User: A glutamate sits in a strand of this target, flanked by valines and close to a leucine. The target is a TonB C-terminal domain-containing protein from Flavobacteriaceae, possibly just one domain of it, and the binder is an antibody Fv.

Target: MKKILLIAILMCSSLNANAQKKDSILVTSIVKIEVANRVQIDENLAIELVEVLSDSRCPKNVQCIRAGEAIILVNIYKNGKIEQQEKLTIYPTSIQKNVLLILSSKLTKTTAISLYPYPNGVDKIELSNYCLELTVLQ

Starting Fv: VH: EVQLVESGGGLVQPGGSLRLSCAASGFTISPYQMHWVRQAPGKGLEWVASIWPTVDYTSYADSVKGRFTISADTSKNTAYLQMNSLRAEDTAVYYCARTEKFRFDYWGQGTLVTVSS VL: DIQMTQSPSSLSASVGDRVTITCRASQSISKFLAWYQQKPGKAPKLLIYSASTLQSGVPSRFSGSRSGTDFTLTISSLQPEDFATYYCQQKSGRPWTFGQGTKVEIK

This is the structural model for those sequences.
């Protein structure tokens, strides 16, 4: 449990200031965004994970009546200025169609979105420990 | 310069209502979280309510849920606190505050609400 | 709710003294702790945010530190204008809670 949380925190911390971009062009790149941090997506566009507003995702290995969701607040910046503030819904399923459509139309071709850490049903996730992960098609 | 100016405080009987205003200048409120924080006479600070105006997302302290409503009018650059069913323990100076990056960086000077028979 | 326990509730010190105020969170809040100064009849003023980052315009005699869930505000050489009440506040989780305050009196 603590090792899984530590791994998620380390992944977010190591990429806190900058998005990684690969020149292996037909492959995706992963962008990791800690809460309250702005990460550059391309030369003109950045995204900030402002706050996780709610998280009702069904914990791993637990049966729930509802799968739940997480609701996050993001800022989208163009040329260093805030262009838009968006409320996005993250589902526990691997398909995030509404969120991917919004992000792809605003910033870049985002093919996946995940919010870490995932609930374990035992530990409360502090708002400051969340990390948003985007998979971006180059 | 950033300024927050509260108004609408006063004396009210228990069970009564008041509406507080927080007029902002020097910035637009819509991308910021706005707050009401109160301080009873001789006591500490207590968070009351918050709003993200752009997405109309509100949250409240348990002590005021169901009685108080925070709102914002971005066209007037103003946040509001509608206080209903007021009680003696609601007597306080009410401050408006702005959040930037997990800090209340600007505060108004406060408006006094007194709830007394 | 995350409770912030602040100590001492009051203290008296002389000009030039080193003053330390502590604040303990009931659970981990990472670095999301701020310190405020409030003078009588005035609104609170932000001193320190993110546990240790000094707000612009605040004198360098103020500093903050963190050890786990214990947070410290230090005034390295107390000045007459530092007579005030000091509050910590967490912004890691709603509700956004404050410590009870520490009144600093100058002798």
């Amino acid at each position: 449990m603590k090792k899984i949380l530590l791994i998620a925190i380390l992944m977010c911390s190591s990429l806190n200031a900058n998005a990684q971009k690969k020149d292996s062009i037909l492959v995706t790149s992963i962008v990791k965004i800690e809460v309250a941090n702005r990460v550059q997506i391309d030369e003109n566009l950045a995204i900030e994970l402002v706050e996780v507003l709610s998280d009702s995702r069904c914990p791993k290995n637990v049966q729930c009546i509802r799968a739940g969701e997480a609701i996050i607040l993001v800022n989208i910046y163009k040329n260093g200025k805030i262009e838009q503030q968006e409320k996005l819904t993250i589902y526990p399923t691997s398909i995030q169609k509404n969120v991917l459509l919004i992000l792809s139309s605003k910033l870049t071709k985002t093919t996946a979105i995940s919010l870490y850490p995932y609930p374990n049903g035992v530990d409360k996730i502090e708002l400051s420990n969340y990390c948003l992960e985007l998979t971006v098609l180059q | 310069e950033v300024q927050l100016v509260e108004s609408g405080g006063g004396l009210v009987q228990p069970g009564g209502s008041l509406r507080l205003s927080c007029a902002a200048s020097g910035f637009t409120i819509s991308p910021y979280q706005m707050h009401w924080v109160r301080q009873a006479p001789g006591k500490g600070l207590e968070w009351v309510a918050s709003i993200w105006p752009t997405v109309d997302y509100t949250s409240y302290a348990d002590s005021v849920k169901g009685r108080f409503t925070i709102s914002a009018d971005t066209s007037k650059n103003t946040a509001y606190l509608q206080m209903n069913s007021l009680r003696a323990e609601d007597t306080a100076v009410y401050y408006c505050a702005r959040t930037e990056k997990f800090r209340f960086d600007y505060w108004g000077q406060g408006t006094l609400v007194t709830v007394s028979s | 709710d995350i409770q912030m326990t602040q100590s001492p509730s009051s203290l008296s010190a002389s000009v030039g003294d080193r003053v330390t105020i502590t604040c303990r969170a009931s659970q981990s809040i990472s670095k999301f702790l701020a310190w405020y100064q409030q003078k009588p009849g005035k609104a609170p003023k932000l001193l320190i945010y993110s546990a240790s980052t000094l707000q612009s315009g605040v004198p360098s005699r103020f500093s903050g530190s963190r050890s786990g869930t214990d947070f410290t505000l230090t005034i390295s050489s107390l000045q007459p204008e530092d007579f005030a009440t000091y509050y910590c506040q967490q912004k890691s989780g709603r509700p956004w809670t404050f410590g009870q305050g520490t009144k600093v009196e100058i002798k």

How do they meet?

Reply: Structures and outcomes here are all computed, and no experiment confirms them. Numbering runs sequentially along each chain. That glutamate, target E51, starts with a hydrogen bond to VH W52 and a salt bridge to VL R94. VH CDR2 covers target strand residues V50, L53, L73, Q85 and K87, while VL reaches target E126, L127 and S128.

User: The first round makes VH I29L and VH T99S, in CDR1 and CDR3. Neither residue keeps in contact with the target. What happens?

Reply: The pair scores above the start and becomes the parent sequence. Neither replacement engages the target, so contacts don't explain the gain.

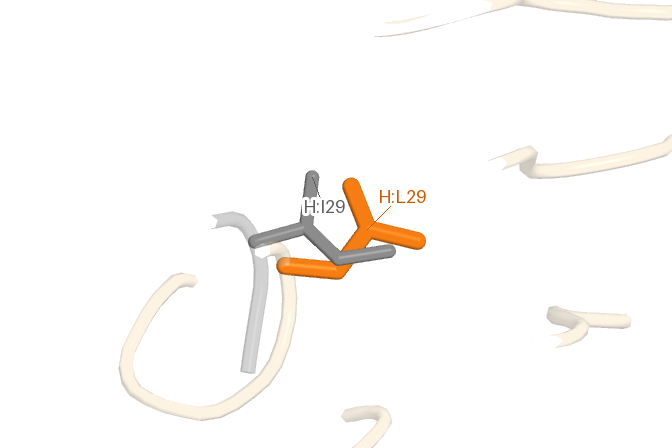
VH I29L, with no target residue near enough to draw; close-ups show old side chains gray, new ones orange and target residues blue. Here and below, any dashes link polar atoms that lie close in one sampled model; the text follows the consensus of the predictions, so the two can differ.

User: Next come VH T54S and VL S92D. VH T54 rests against target Q85 and hydrogen-bonds to it, while VL S92 grazes target L127.

Reply: This scores far below the parent sequence, with no reliable placement of the Fv, and both edits are dropped. Aspartate may be repelled by target E126, or threonine's methyl may be missed; the pairing leaves that open.

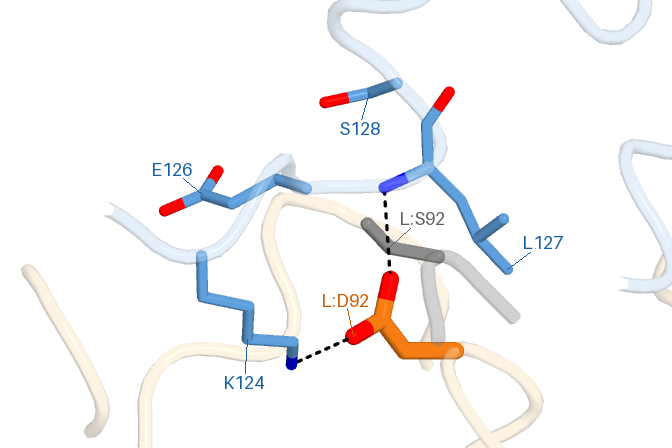
VL S92D with target K124, E126, L127 and S128.

User: What about VL P95S, at a CDR3 proline with no lasting target contact?

Reply: It scores above the parent sequence and is kept. Serine makes no lasting contact either, but VH W52 and F102 now press against target E51, and VH K101 against target A36. VL R94 loses its salt bridge and its hydrogen bond to the target L53 backbone. Removing proline's constraint may let the loops settle differently.

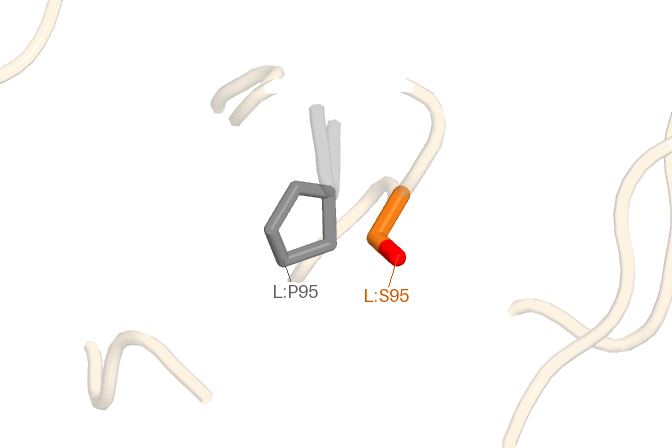
VL P95S, with no target residue near enough to draw.

User: And VL S30R with VL R94K? The serine lies against target L127 and S128, and the arginine now only brushes target L53 and S54.

Reply: They score level with the parent sequence, which stays. VL R30 forms a salt bridge with target E34 and a hydrogen bond to the S128 backbone, while VL K94 skims target V52 and L53. VH F102 gains target S128 but loses E51, so the changes may offset each other.

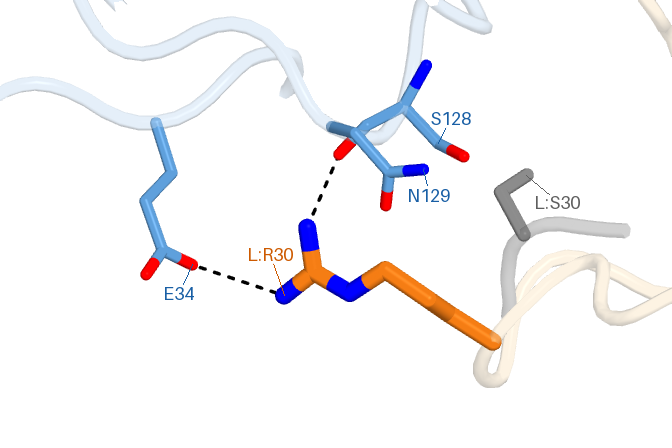
VL S30R with target E34, S128 and N129, the old binder overlaid on the new pose.

User: Take VH Y57W with VL K91L. The tyrosine leans on target L53 and hydrogen-bonds to its backbone. The lysine forms a salt bridge with target E51 and touches L127.

Reply: The variant scores far below the parent sequence and is discarded. It has no trustworthy pose to inspect. Leucine cannot balance E51's charge, a plausible cause, though this round doesn't separate the edits.

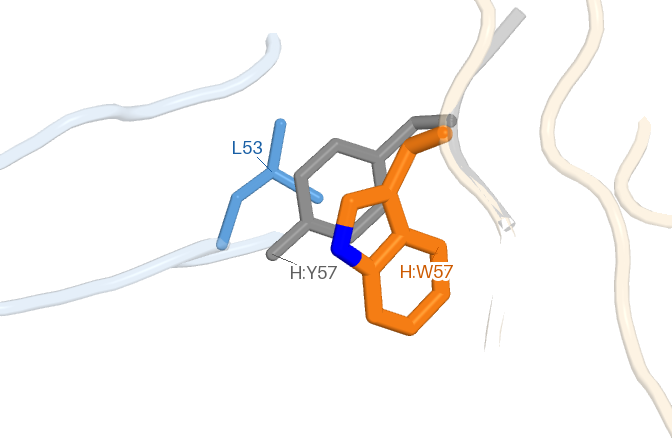
VH Y57W with target L53, the variant overlaid on the earlier pose.

User: How do VL G93I and VL R94Q fare? The glycine just reaches target E51, and the arginine brushes target L53 and S54.

Reply: Together they score above the parent sequence, and both are carried forward. VL I93 sits against target Y130, and VL Q94 hydrogen-bonds to the target L53 backbone. Isoleucine offers the ring a nonpolar surface, and glutamine's amide suits an exposed strand edge. Either or both could account for the gain.

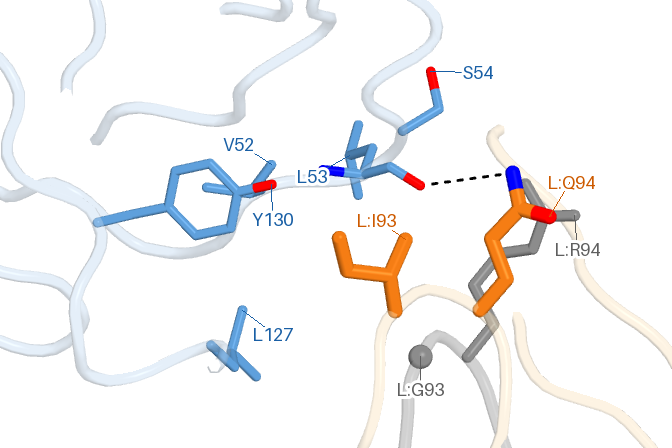
VL G93I and R94Q with target V52, L53, S54, L127 and Y130.

User: Now VH F102S, where the CDR3 ring nestles among target V35, E51 and L127.

Reply: That edit alone scores far below the parent sequence and is rejected. Serine holds no contact, and the pose shifts. VH W52 loses its hydrogen bond to target E51, VL F32 leaves target A36, and VL I93 leaves target Y130. The ring probably fills a space that steadies both chains on the target.

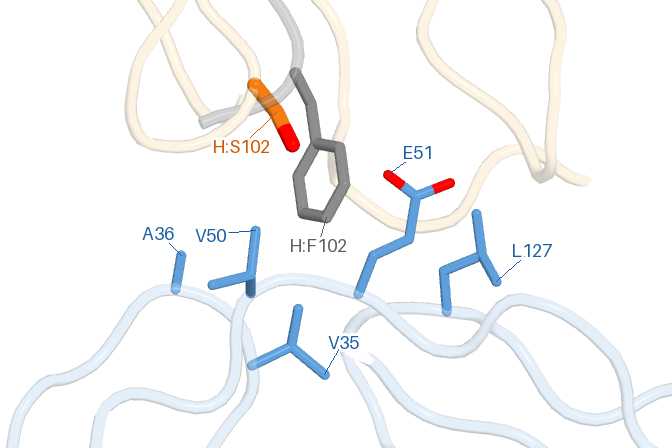
VH F102S with target V35, A36, V50, E51 and L127.

User: What does VL K31T do, in CDR1? The lysine grazes target S128.

Reply: It scores about even, so the parent sequence stands. Threonine touches S128 just as lightly, suggesting that this side chain contributes little.

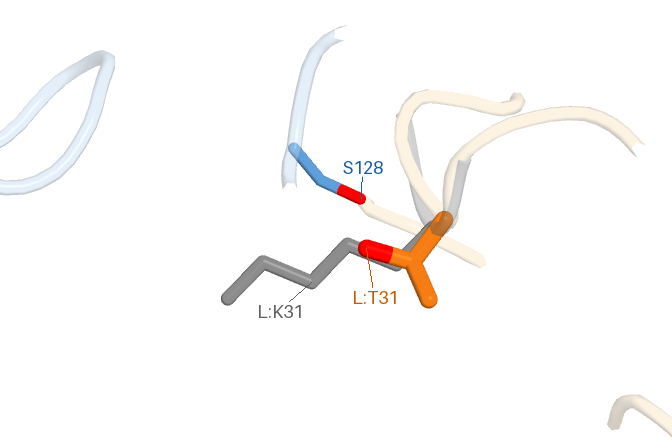
VL K31T with target S128.

User: Then VH W52Y with VL K31L. The tryptophan covers target V50 and L73 and hydrogen-bonds to E51; the lysine again grazes target S128.

Reply: The result is a near tie, and neither edit is kept. VH Y52 preserves those contacts and adds target L53, while the VL L31 backbone hydrogen-bonds to target S128. Tyrosine, like tryptophan, combines a ring with a hydrogen-bond donor, which may be all this spot needs.

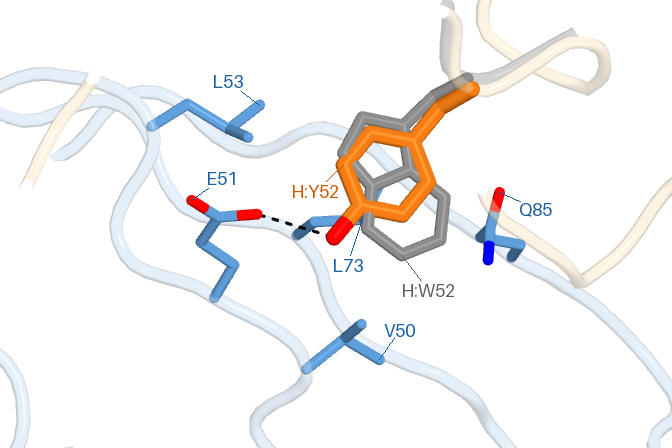
VH W52Y with target V50, E51, L53, L73 and Q85.

User: And VL S28A with VL F32Y? The serine hydrogen-bonds to target E126, and the phenylalanine spans target V35, A36, L127 and S128.

Reply: These score on a par with the parent sequence and are left behind. VL A28 gives up the hydrogen bond. VL Y32 touches fewer residues but keeps target S128 and hydrogen-bonds to the V35 backbone. The trades may cancel, or each may matter little.

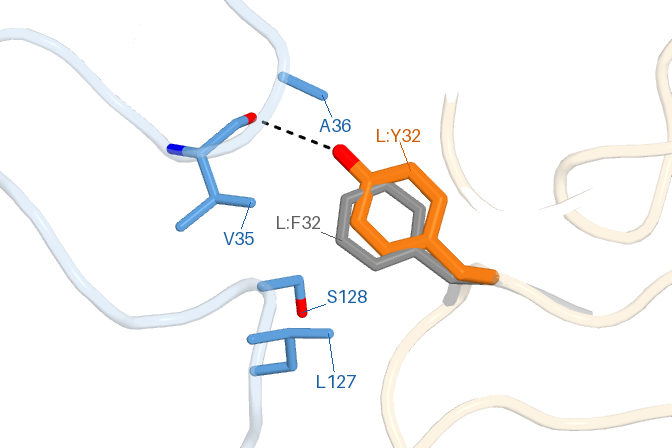
VL F32Y with target V35, A36, L127 and S128.

User: What of VH Y57G with VL F32H? The tyrosine holds target L53, and the phenylalanine has that same patch around target V35 and L127.

Reply: They score below the parent sequence, so it stays. VH G57 loses contact, and VL H32 only skims target S128. VL K91 and I93 gain target L127, but VL S30 loses L127 and S128, and VH F102 loses target E51. Reduced nonpolar coverage at either edited position could explain the drop.

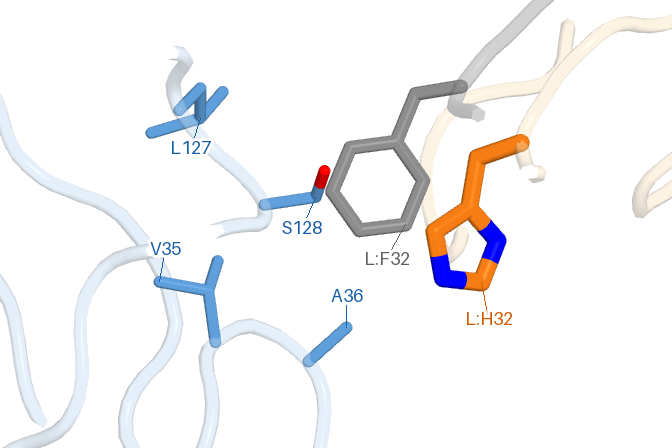
VL F32H with target V35, A36, L127 and S128.

User: Consider VH Y57W with VH F102Y. The old rings contact target L53 and target V35, E51 and L127, respectively.

Reply: This scores much like the parent sequence and isn't adopted. VH W57 lies across target L53, I71 and K87. VH Y102 keeps the old contacts, adds target A36, and hydrogen-bonds to E51 and the V50 backbone, while VH W52 loses its bond to E51. Large rings seem acceptable at both positions. Since Y57W is tolerated here, VL K91L becomes the likelier cause of the earlier drop, although the backgrounds differ.

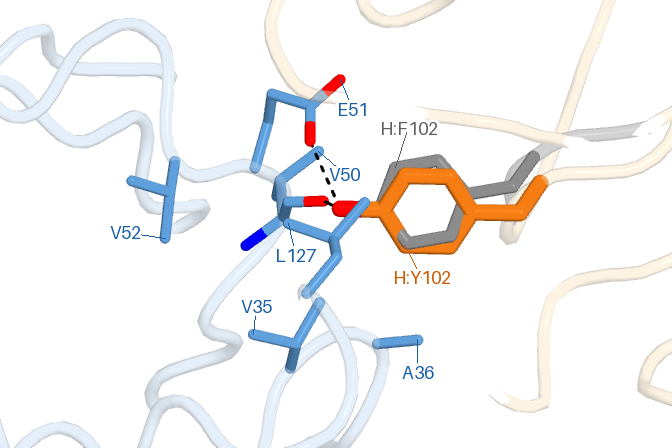
VH F102Y with target V35, A36, V50, E51, V52 and L127.

User: How about VL Q27N and VL S28H? The glutamine brushes target K124, and the serine hydrogen-bonds to target E126.

Reply: There is no real change, and the parent sequence remains. VL N27 falls out of contact, while VL H28 keeps the hydrogen bond and rests against E126. Histidine apparently stands in for serine as a donor.

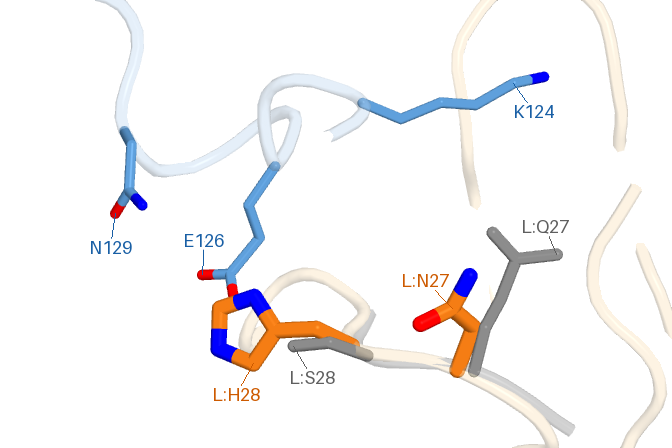
VL S28H and Q27N with target K124, E126 and N129.

User: And VL Q27K, replacing that glutamine near target K124?

Reply: It too scores level and is set aside. The new lysine has no lasting contact, so the position looks peripheral.

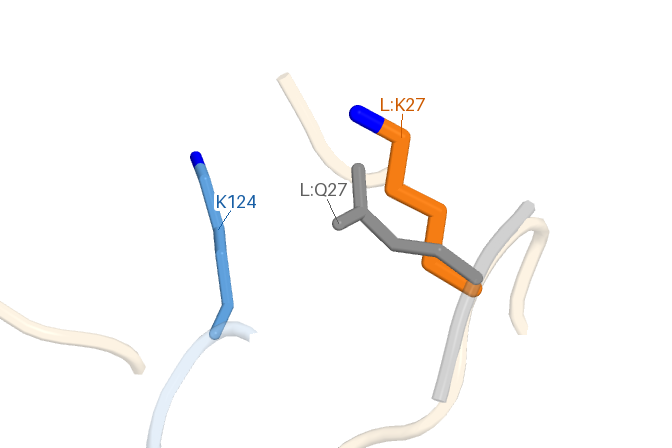
VL Q27K with target K124.

User: What happens with VL I29F? The isoleucine makes slight contact with target E126.

Reply: The parent sequence stays, as the two score about alike. Phenylalanine lies more fully against E126, but VL S30 loses target L127 and S128, perhaps cancelling any benefit.

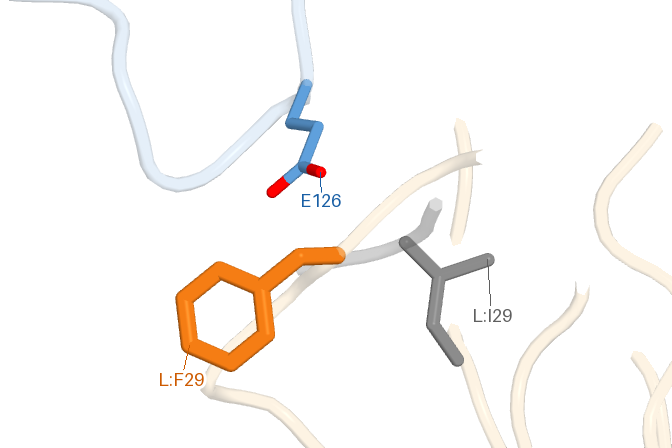
VL I29F with target E126.

User: Which design comes out best, and what does this target want?

Reply: The best carries VH I29L and T99S with VL P95S, G93I and R94Q. It scores far above the start, with a confidently predicted interface.

Final Fv: VH: EVQLVESGGGLVQPGGSLRLSCAASGFTLSPYQMHWVRQAPGKGLEWVASIWPTVDYTSYADSVKGRFTISADTSKNTAYLQMNSLRAEDTAVYYCARSEKFRFDYWGQGTLVTVSS VL: DIQMTQSPSSLSASVGDRVTITCRASQSISKFLAWYQQKPGKAPKLLIYSASTLQSGVPSRFSGSRSGTDFTLTISSLQPEDFATYYCQQKSIQSWTFGQGTKVEIK

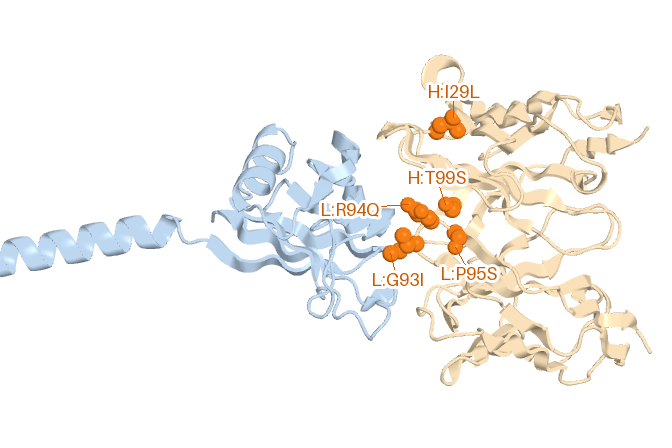
The final complex, target pale blue and binder pale orange, with side chains that differ from the start as orange spheres.

The predictions favor an aromatic ring at VH 102, among target V35, E51 and L127; shrinking it to serine is the clearest single loss. They also favor partners for target E51: a hydrogen-bonding aromatic at VH 52 and, probably, lysine at VL 91. Large rings appear to suit VH 57 against target L53 and VL 32 near target V35 and S128.

In VL CDR3, the favored combination is isoleucine at 93 against target Y130, glutamine at 94 toward the L53 backbone, and serine rather than proline at 95. VL 27, 28 and 31 tolerate the edits tried, and extra contacts alone often bring no predicted gain.

Besides VH F102S, the predictions disfavor VL S92D with VH T54S, VL K91L with VH Y57W, and VH Y57G with VL F32H, each judged only as a pair.